How does a binder grip a surface that mixes long, positively charged side chains with greasy patches? Its polar groups must give up water to make contact, so they need suitable partners, while its nonpolar groups must fit the available space. The target posing this problem is a DUF4287 domain-containing protein.

Target sequence: MKGLKRRENMTYKAYIDNIKAKTGKGPEYFQKLAKQKGLEKHAELLSWLKSDCGLGYGHANAIILYIKDPELARKKLAEDTKREKDRK

The starting design, a helical minibinder of 83 residues: SNNLSASQAMTLEMMEIMFNKMPDVRRELLKLIKDKGVTDPEVIVEVFKKHREEFVDAIMNEDELRIMELFKKYLIKEGILPQ

This is the structural model for those sequences.
């Protein structure tokens, strides 16, 4: 595993919050817009989110999770929200 | 034309994008498969799918070490790799 990078963990909620702060839009906005554009494949969504929406790879993947697996995305948001409240 | 489940198709798409973005992970995983004699590469896909929640976090963070740790951990747990 020599040469592999270690990165600090941002939570899923942190990615979503950063997107809202930067763009003024929540993940539901991107979901609706992707549906209107007929974008379905991961590579199509990634290219669109990076090129047209100005998102980085991790942020784009956070949106794609919401689009393609909304149940898991909502679960992660709820869990991360609870952790933030419990941290007080 | 599509005999794969939607869940399996989504899994393969995520893995392909991950490997293209993080080619060092692809290299180390292929080396692991070869060096340890993994005879059925579909177990790699099933480990990823079964533990998707943890892999997605590591992928978003581009945490290459964590991705490989997860593959090793769960291949050992499934009895595919020795400890």
């Amino acid at each position: 595993m020599k040469g592999l990078k270690r990165r600090e963990n941002m939570t899923y909620k942190a990615y979503i919050d950063n997107i809202k702060a930067k763009t003024g839009k929540g993940p539901e906005y991107f979901q609706k817009l992707a549906k209107q554009k007929g974008l379905e494949k991961h590579a199509e969504l990634l290219s669109w989110l990076k090129s047209d929406c100005g998102l980085g790879y991790g942020h784009a993947n956070a949106i794609i999770l919401y689009i393609k697996d909304p149940e898991l995305a909502r679960k992660k948001l709820a869990e991360d929200t609870k952790r933030e409240k419990d941290r007080k | 034309s599509n005999n794969l489940s939607a869940s399996q198709a989504m899994t393969l798409e995520m893995m392909e994008i991950m490997f293209n973005k993080m080619p060092d992970v692809r290299r180390e995983l292929l080396k692991l498969i070869k060096d340890k004699g993994v005879t059925d590469p579909e177990v790699i896909v099933e480990v990823f799918k079964k533990h998707r929640e943890e892999f997605v976090d590591a992928i978003m963070n581009e945490d290459e070490l964590r991705i490989m740790e997860l593959f090793k951990k769960y291949l050992i747990k499934e009895g595919i790799l020795p400890q």

All structures and binding effects here are predicted by models, and none is an experimental finding.

## Binder positions 10 and 64

What does M10F+E64V do? Binder M10 rests against target K68, while binder E64 lies along target L4 and K5, hydrogen-bonding to the K5 backbone.

The mutant ranks far lower. The phenylalanine reaches target L65, K68 and D69, but the valine holds no lasting contact. Losing the backbone bonds may be the cost, though either edit could contribute.

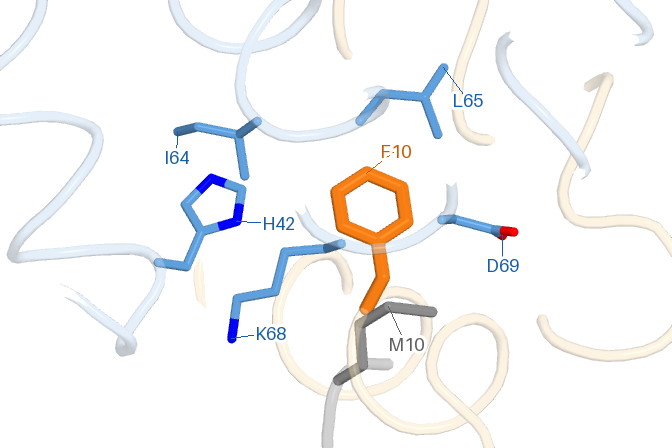
M10F near target L65, K68 and D69, with the old side chain gray, the new one orange and target residues blue. Here and below, any dashes link polar atoms that lie close in one sampled model; only those that persist from model to model count as bonds in the text.

## Binder position 61

Can an acid replace an amide, as in N61D? Binder N61 hydrogen-bonds to target N9, Y15 and the backbone of M10.

Binding is predicted to be much weaker, and no reliable pose emerges. Aspartate keeps the shape but adds charge and removes a hydrogen-bond donor, which this network probably needs.

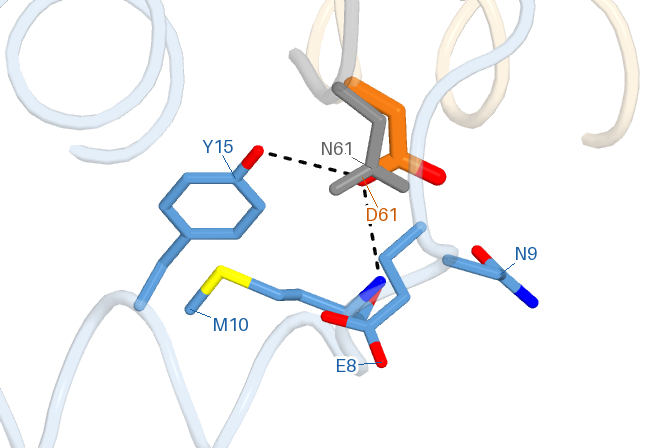
N61D beside target N9, M10 and Y15.

## Binder positions 13 and 17

How does E13D+I17Y fare? Binder E13 touches target H42 and forms a salt bridge with K68; binder I17 sits against target H42 and A43.

The pair is expected to hurt badly. Yet the aspartate keeps the bridge, and the tyrosine touches target H42 and L46 and hydrogen-bonds to Y57. Binder I59 loses target Y57, perhaps through crowding, but the contacts offer no clear explanation.

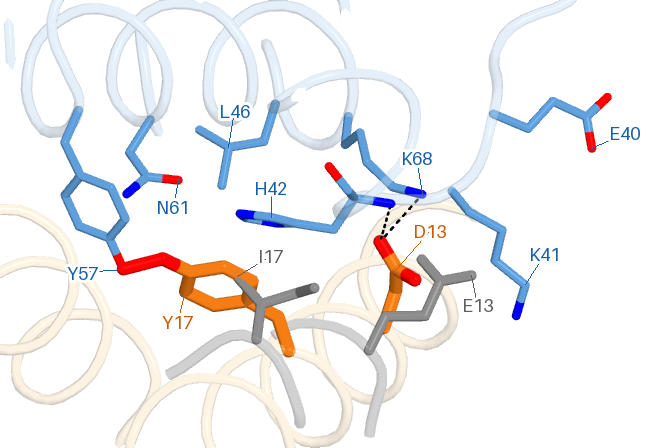
E13D+I17Y among target H42, L46, Y57 and K68.

## Binder positions 52 and 64

What if charges trade places, in R52E+E64R? Binder R52 pairs with target D69, and binder E64 follows target L4 and K5.

This mutant is expected to be a far weaker binder, with no dependable placement. Each reversal plausibly brings like charges together, though their effects cannot be separated.

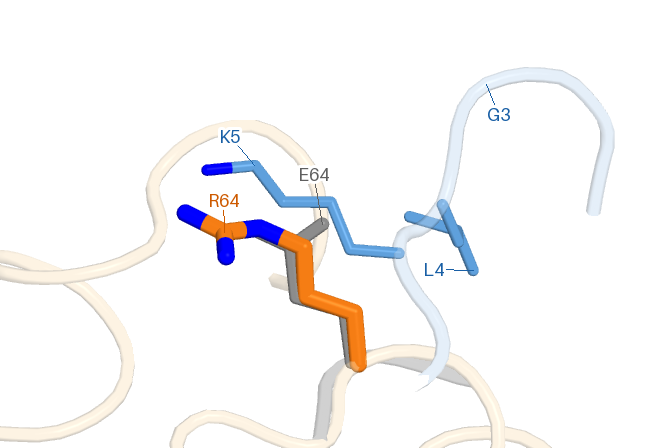
E64R, overlaid on the earlier design's pose, beside target L4 and K5.

## Binder position 56

What difference does one carbon make, in V56I? Binder V56 only grazes target L65.

The edit is expected to reduce affinity. Isoleucine does settle against target L65, and binder S7 gains a hydrogen bond to target D69, so the contacts leave the decline unexplained.

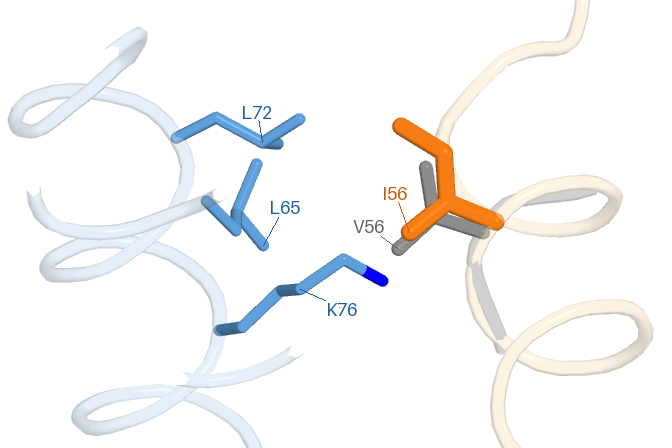
V56I near target L65, L72 and K76.

## Binder positions 27 and 63

What follows from R27Y+D63G? Binder R27 hardly reaches target K2, while binder D63 forms a salt bridge with target R6 and hydrogen-bonds to the R7 backbone.

The mutant ranks much lower and cannot be placed with confidence. Glycine removes the acid and may loosen the binder's loop, making it the likelier cause, although neither edit is tested alone.

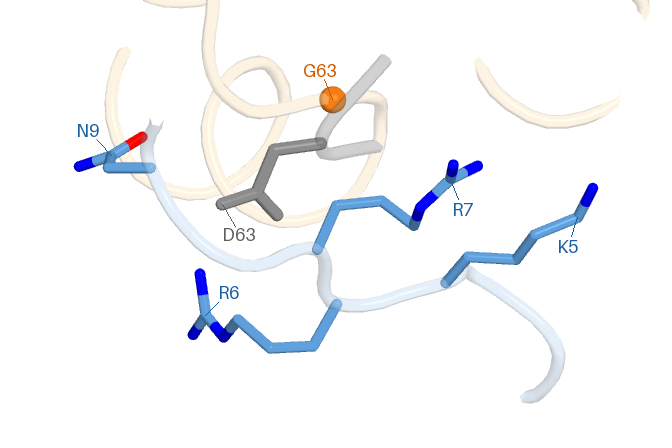
D63G, overlaid on the earlier design's pose, beside target R6 and R7.

## Binder positions 13 and 64

Can hydrocarbons stand in for acids, in E13I+E64V? Binder E13 bridges to target K68, and binder E64 bonds to the backbone of target K5.

Weaker binding is predicted. The pose shifts: isoleucine touches target H42 and K68 without a salt bridge, and valine again finds no stable partner. Either lost polar interaction could matter.

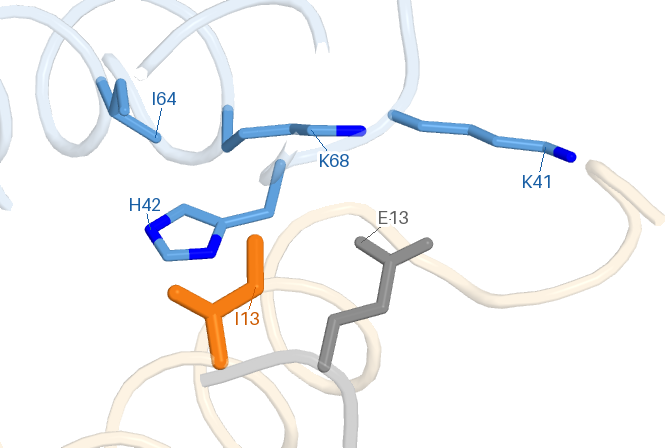
E13I near target H42 and K68.

## Binder position 10

What about M10Q, which puts an amide where methionine leans on target K68?

It is expected to help, and becomes the best design so far. Glutamine makes no persistent target contact, so no new bond explains the gain. A polar group may simply be more comfortable near target K68 and D69.

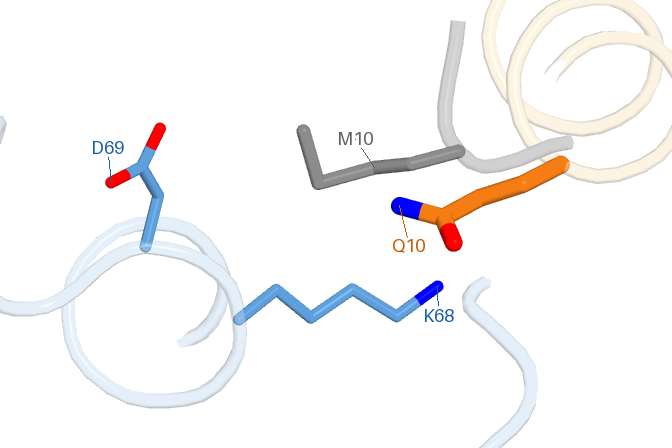
M10Q near target K68 and D69.

## Binder position 21

With M10Q carried forward, what does K21E do? Binder K21 lies against target Y57, in the neighborhood of K50.

The mutant ranks lower, even though glutamate bridges to target K50 and touches L46 and Y57. Elsewhere, binder E13 loses a hydrogen bond to the target A43 backbone and binder M60 loses target N61. Those losses may outweigh the new bridge.

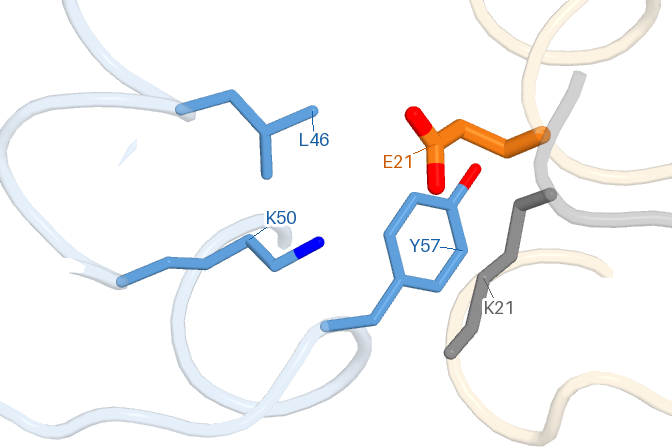
K21E among target L46, K50 and Y57.

## Binder positions 28 and 65

How does the interface take E28H+L65P? Binder E28 touches target M1 and L4. Binder L65 contacts target L4, K5 and R6, sharing a backbone hydrogen bond with K5.

Predicted affinity falls sharply, and the pose becomes uncertain. Proline has no backbone NH to donate and could disrupt that bond, though the histidine may also contribute.

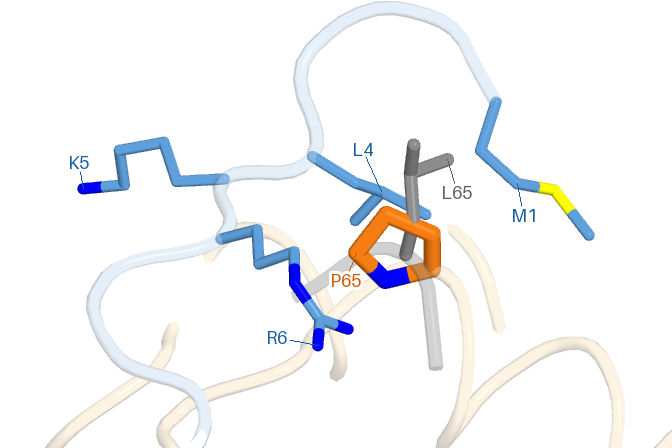
L65P beside target L4, K5 and R6.

## Binder position 65

And L65E, which puts an acid in place of the leucine lying along target L4, K5 and R6?

This is expected to be a weaker binder. Glutamate keeps the backbone bond and adds a salt bridge with target R6, but binder M68 and K72 both lose target M1. Nonpolar packing seems more valuable here than another charge pair.

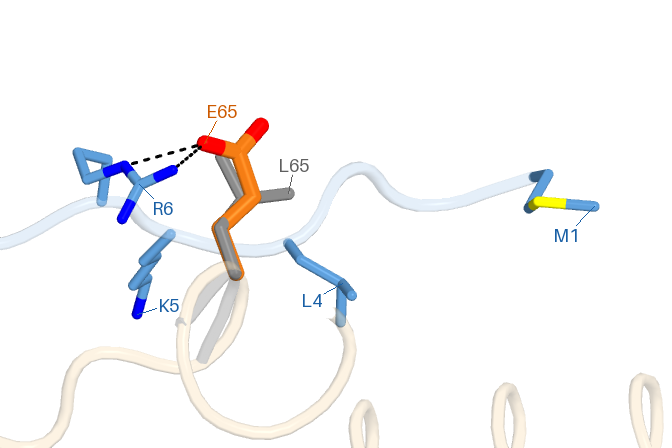
L65E beside target M1, L4, K5 and R6.

## Binder position 64

Does side-chain length matter in E64D? Binder E64 rests on target L4 and K5 and bonds to the K5 backbone.

The edit is expected to hurt greatly, leaving no trustworthy pose. Since the charge is unchanged, the likely requirement is glutamate's reach, which the shorter aspartate lacks.

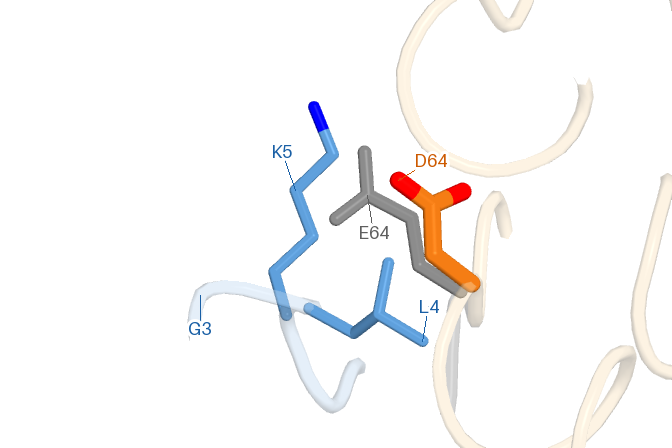
E64D beside target G3, L4 and K5.

## Binder position 25

What happens with V25F, where the binder's valine just brushes target L4?

The mutant is predicted to bind much more tightly and becomes the best design so far. Phenylalanine still only brushes target L4, but binder V56 now packs against target Y12 and K76, and binder E53 against K75, while a few other contacts disappear. The effect may be indirect, with the ring adjusting how the binder's helices sit.

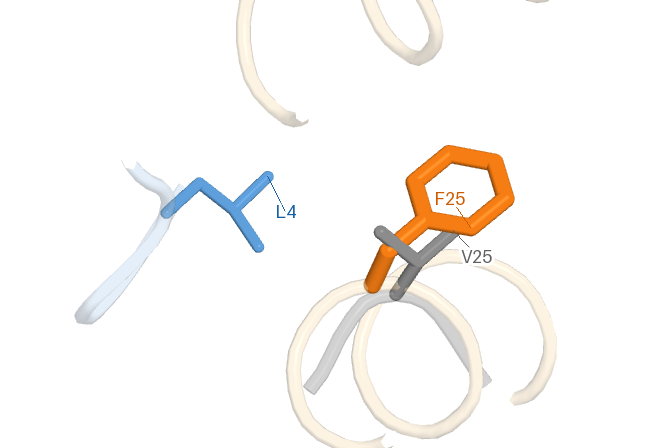
V25F near target L4.

## Binder position 61 again

With M10Q and V25F in place, what does N61A do? The binder's asparagine bonds to target N9, Y15 and the M10 backbone.

The mutant ranks far lower, without a credible pose. Alanine's methyl cannot make those bonds. Taken with N61D, this suggests that the amide itself is needed.

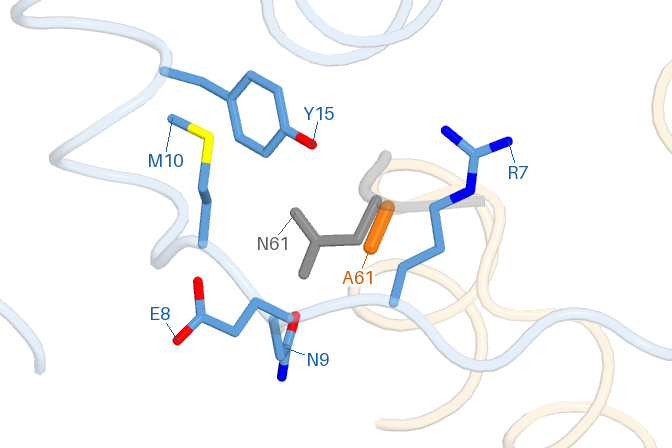
N61A beside target N9, M10 and Y15.

## Binder positions 62 and 65

What comes of E62G+L65D? Binder E62 touches target Y57, and binder L65 covers target M1, L4, K5 and R6.

A large drop in affinity is expected, and no pose is convincing. Glycine may slacken the loop while aspartate strips away nonpolar packing. The latter would agree with L65E, but neither edit is isolated.

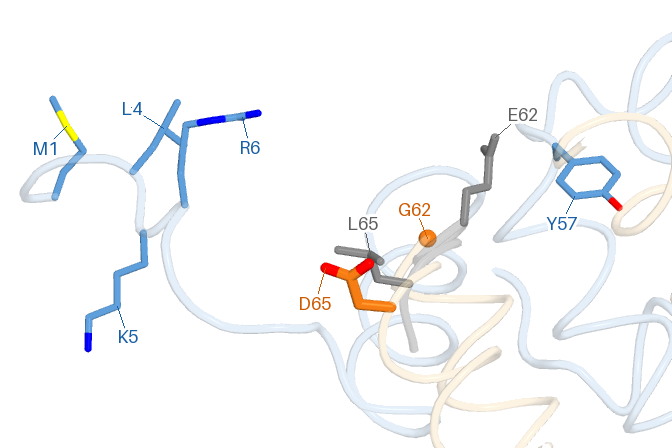
E62G+L65D with target M1, L4, K5, R6 and Y57.

## Binder positions 17 and 59

What do smaller side chains bring, in I17T+I59V? Binder I17 contacts target H42 and A43, while binder I59 scarcely meets target Y57.

The pair is expected to enhance affinity, and both edits are kept. Threonine hydrogen-bonds to target H42 and packs against H42, A43 and L46; valine remains marginal to Y57. The new bond is a plausible reason, though the credit cannot be divided.

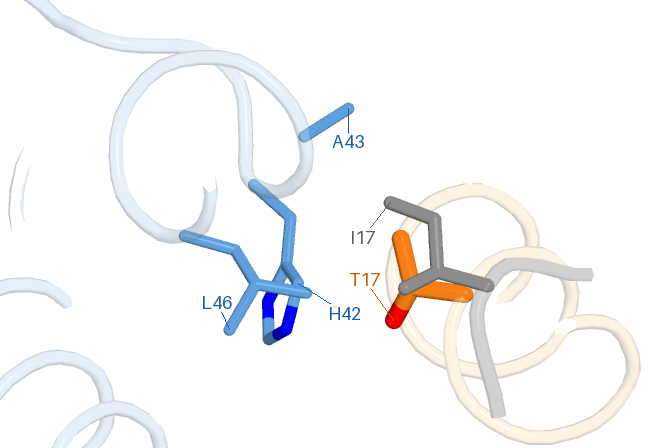
I17T among target H42, A43 and L46.

## What this target wants

The best design overall carries M10Q+I17T+V25F+I59V and ranks far higher than the start, with a confidently predicted interface.

Final sequence: SNNLSASQAQTLEMMETMFNKMPDFRRELLKLIKDKGVTDPEVIVEVFKKHREEFVDAVMNEDELRIMELFKKYLIKEGILPQ

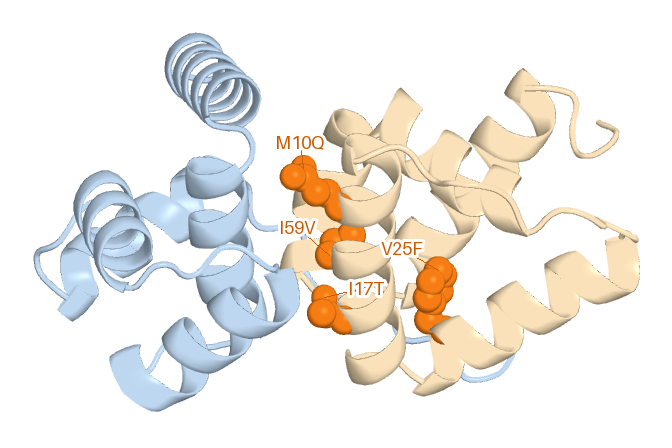
The final complex, with the target pale blue, the binder pale orange and side chains that differ from the start as orange spheres.

The predictions favor a precise grip on the target's N-terminal stretch. Binder N61 supplies an amide to target N9, M10 and Y15, binder D63 an acid to target R6, and binder E64 a long acid to the target K5 backbone. Binder L65 adds nonpolar packing beside target M1 and L4.

Against the target's helices, binder V56 and M60 provide hydrophobic contact, while binder E53 and D57 pair with target K75 and K76; of these, only position 56 is varied. The models also favor glutamine at binder position 10, phenylalanine at 25, lysine over glutamate at 21, and threonine at 17 together with valine at 59.

They disfavor replacing binder N61, shortening E64, putting an acid at 65 or enlarging V56 to isoleucine. Glycine in the binder's loop and proline at 65 look risky, though both appear only in paired edits. An added salt bridge or contact is no guarantee of tighter predicted binding.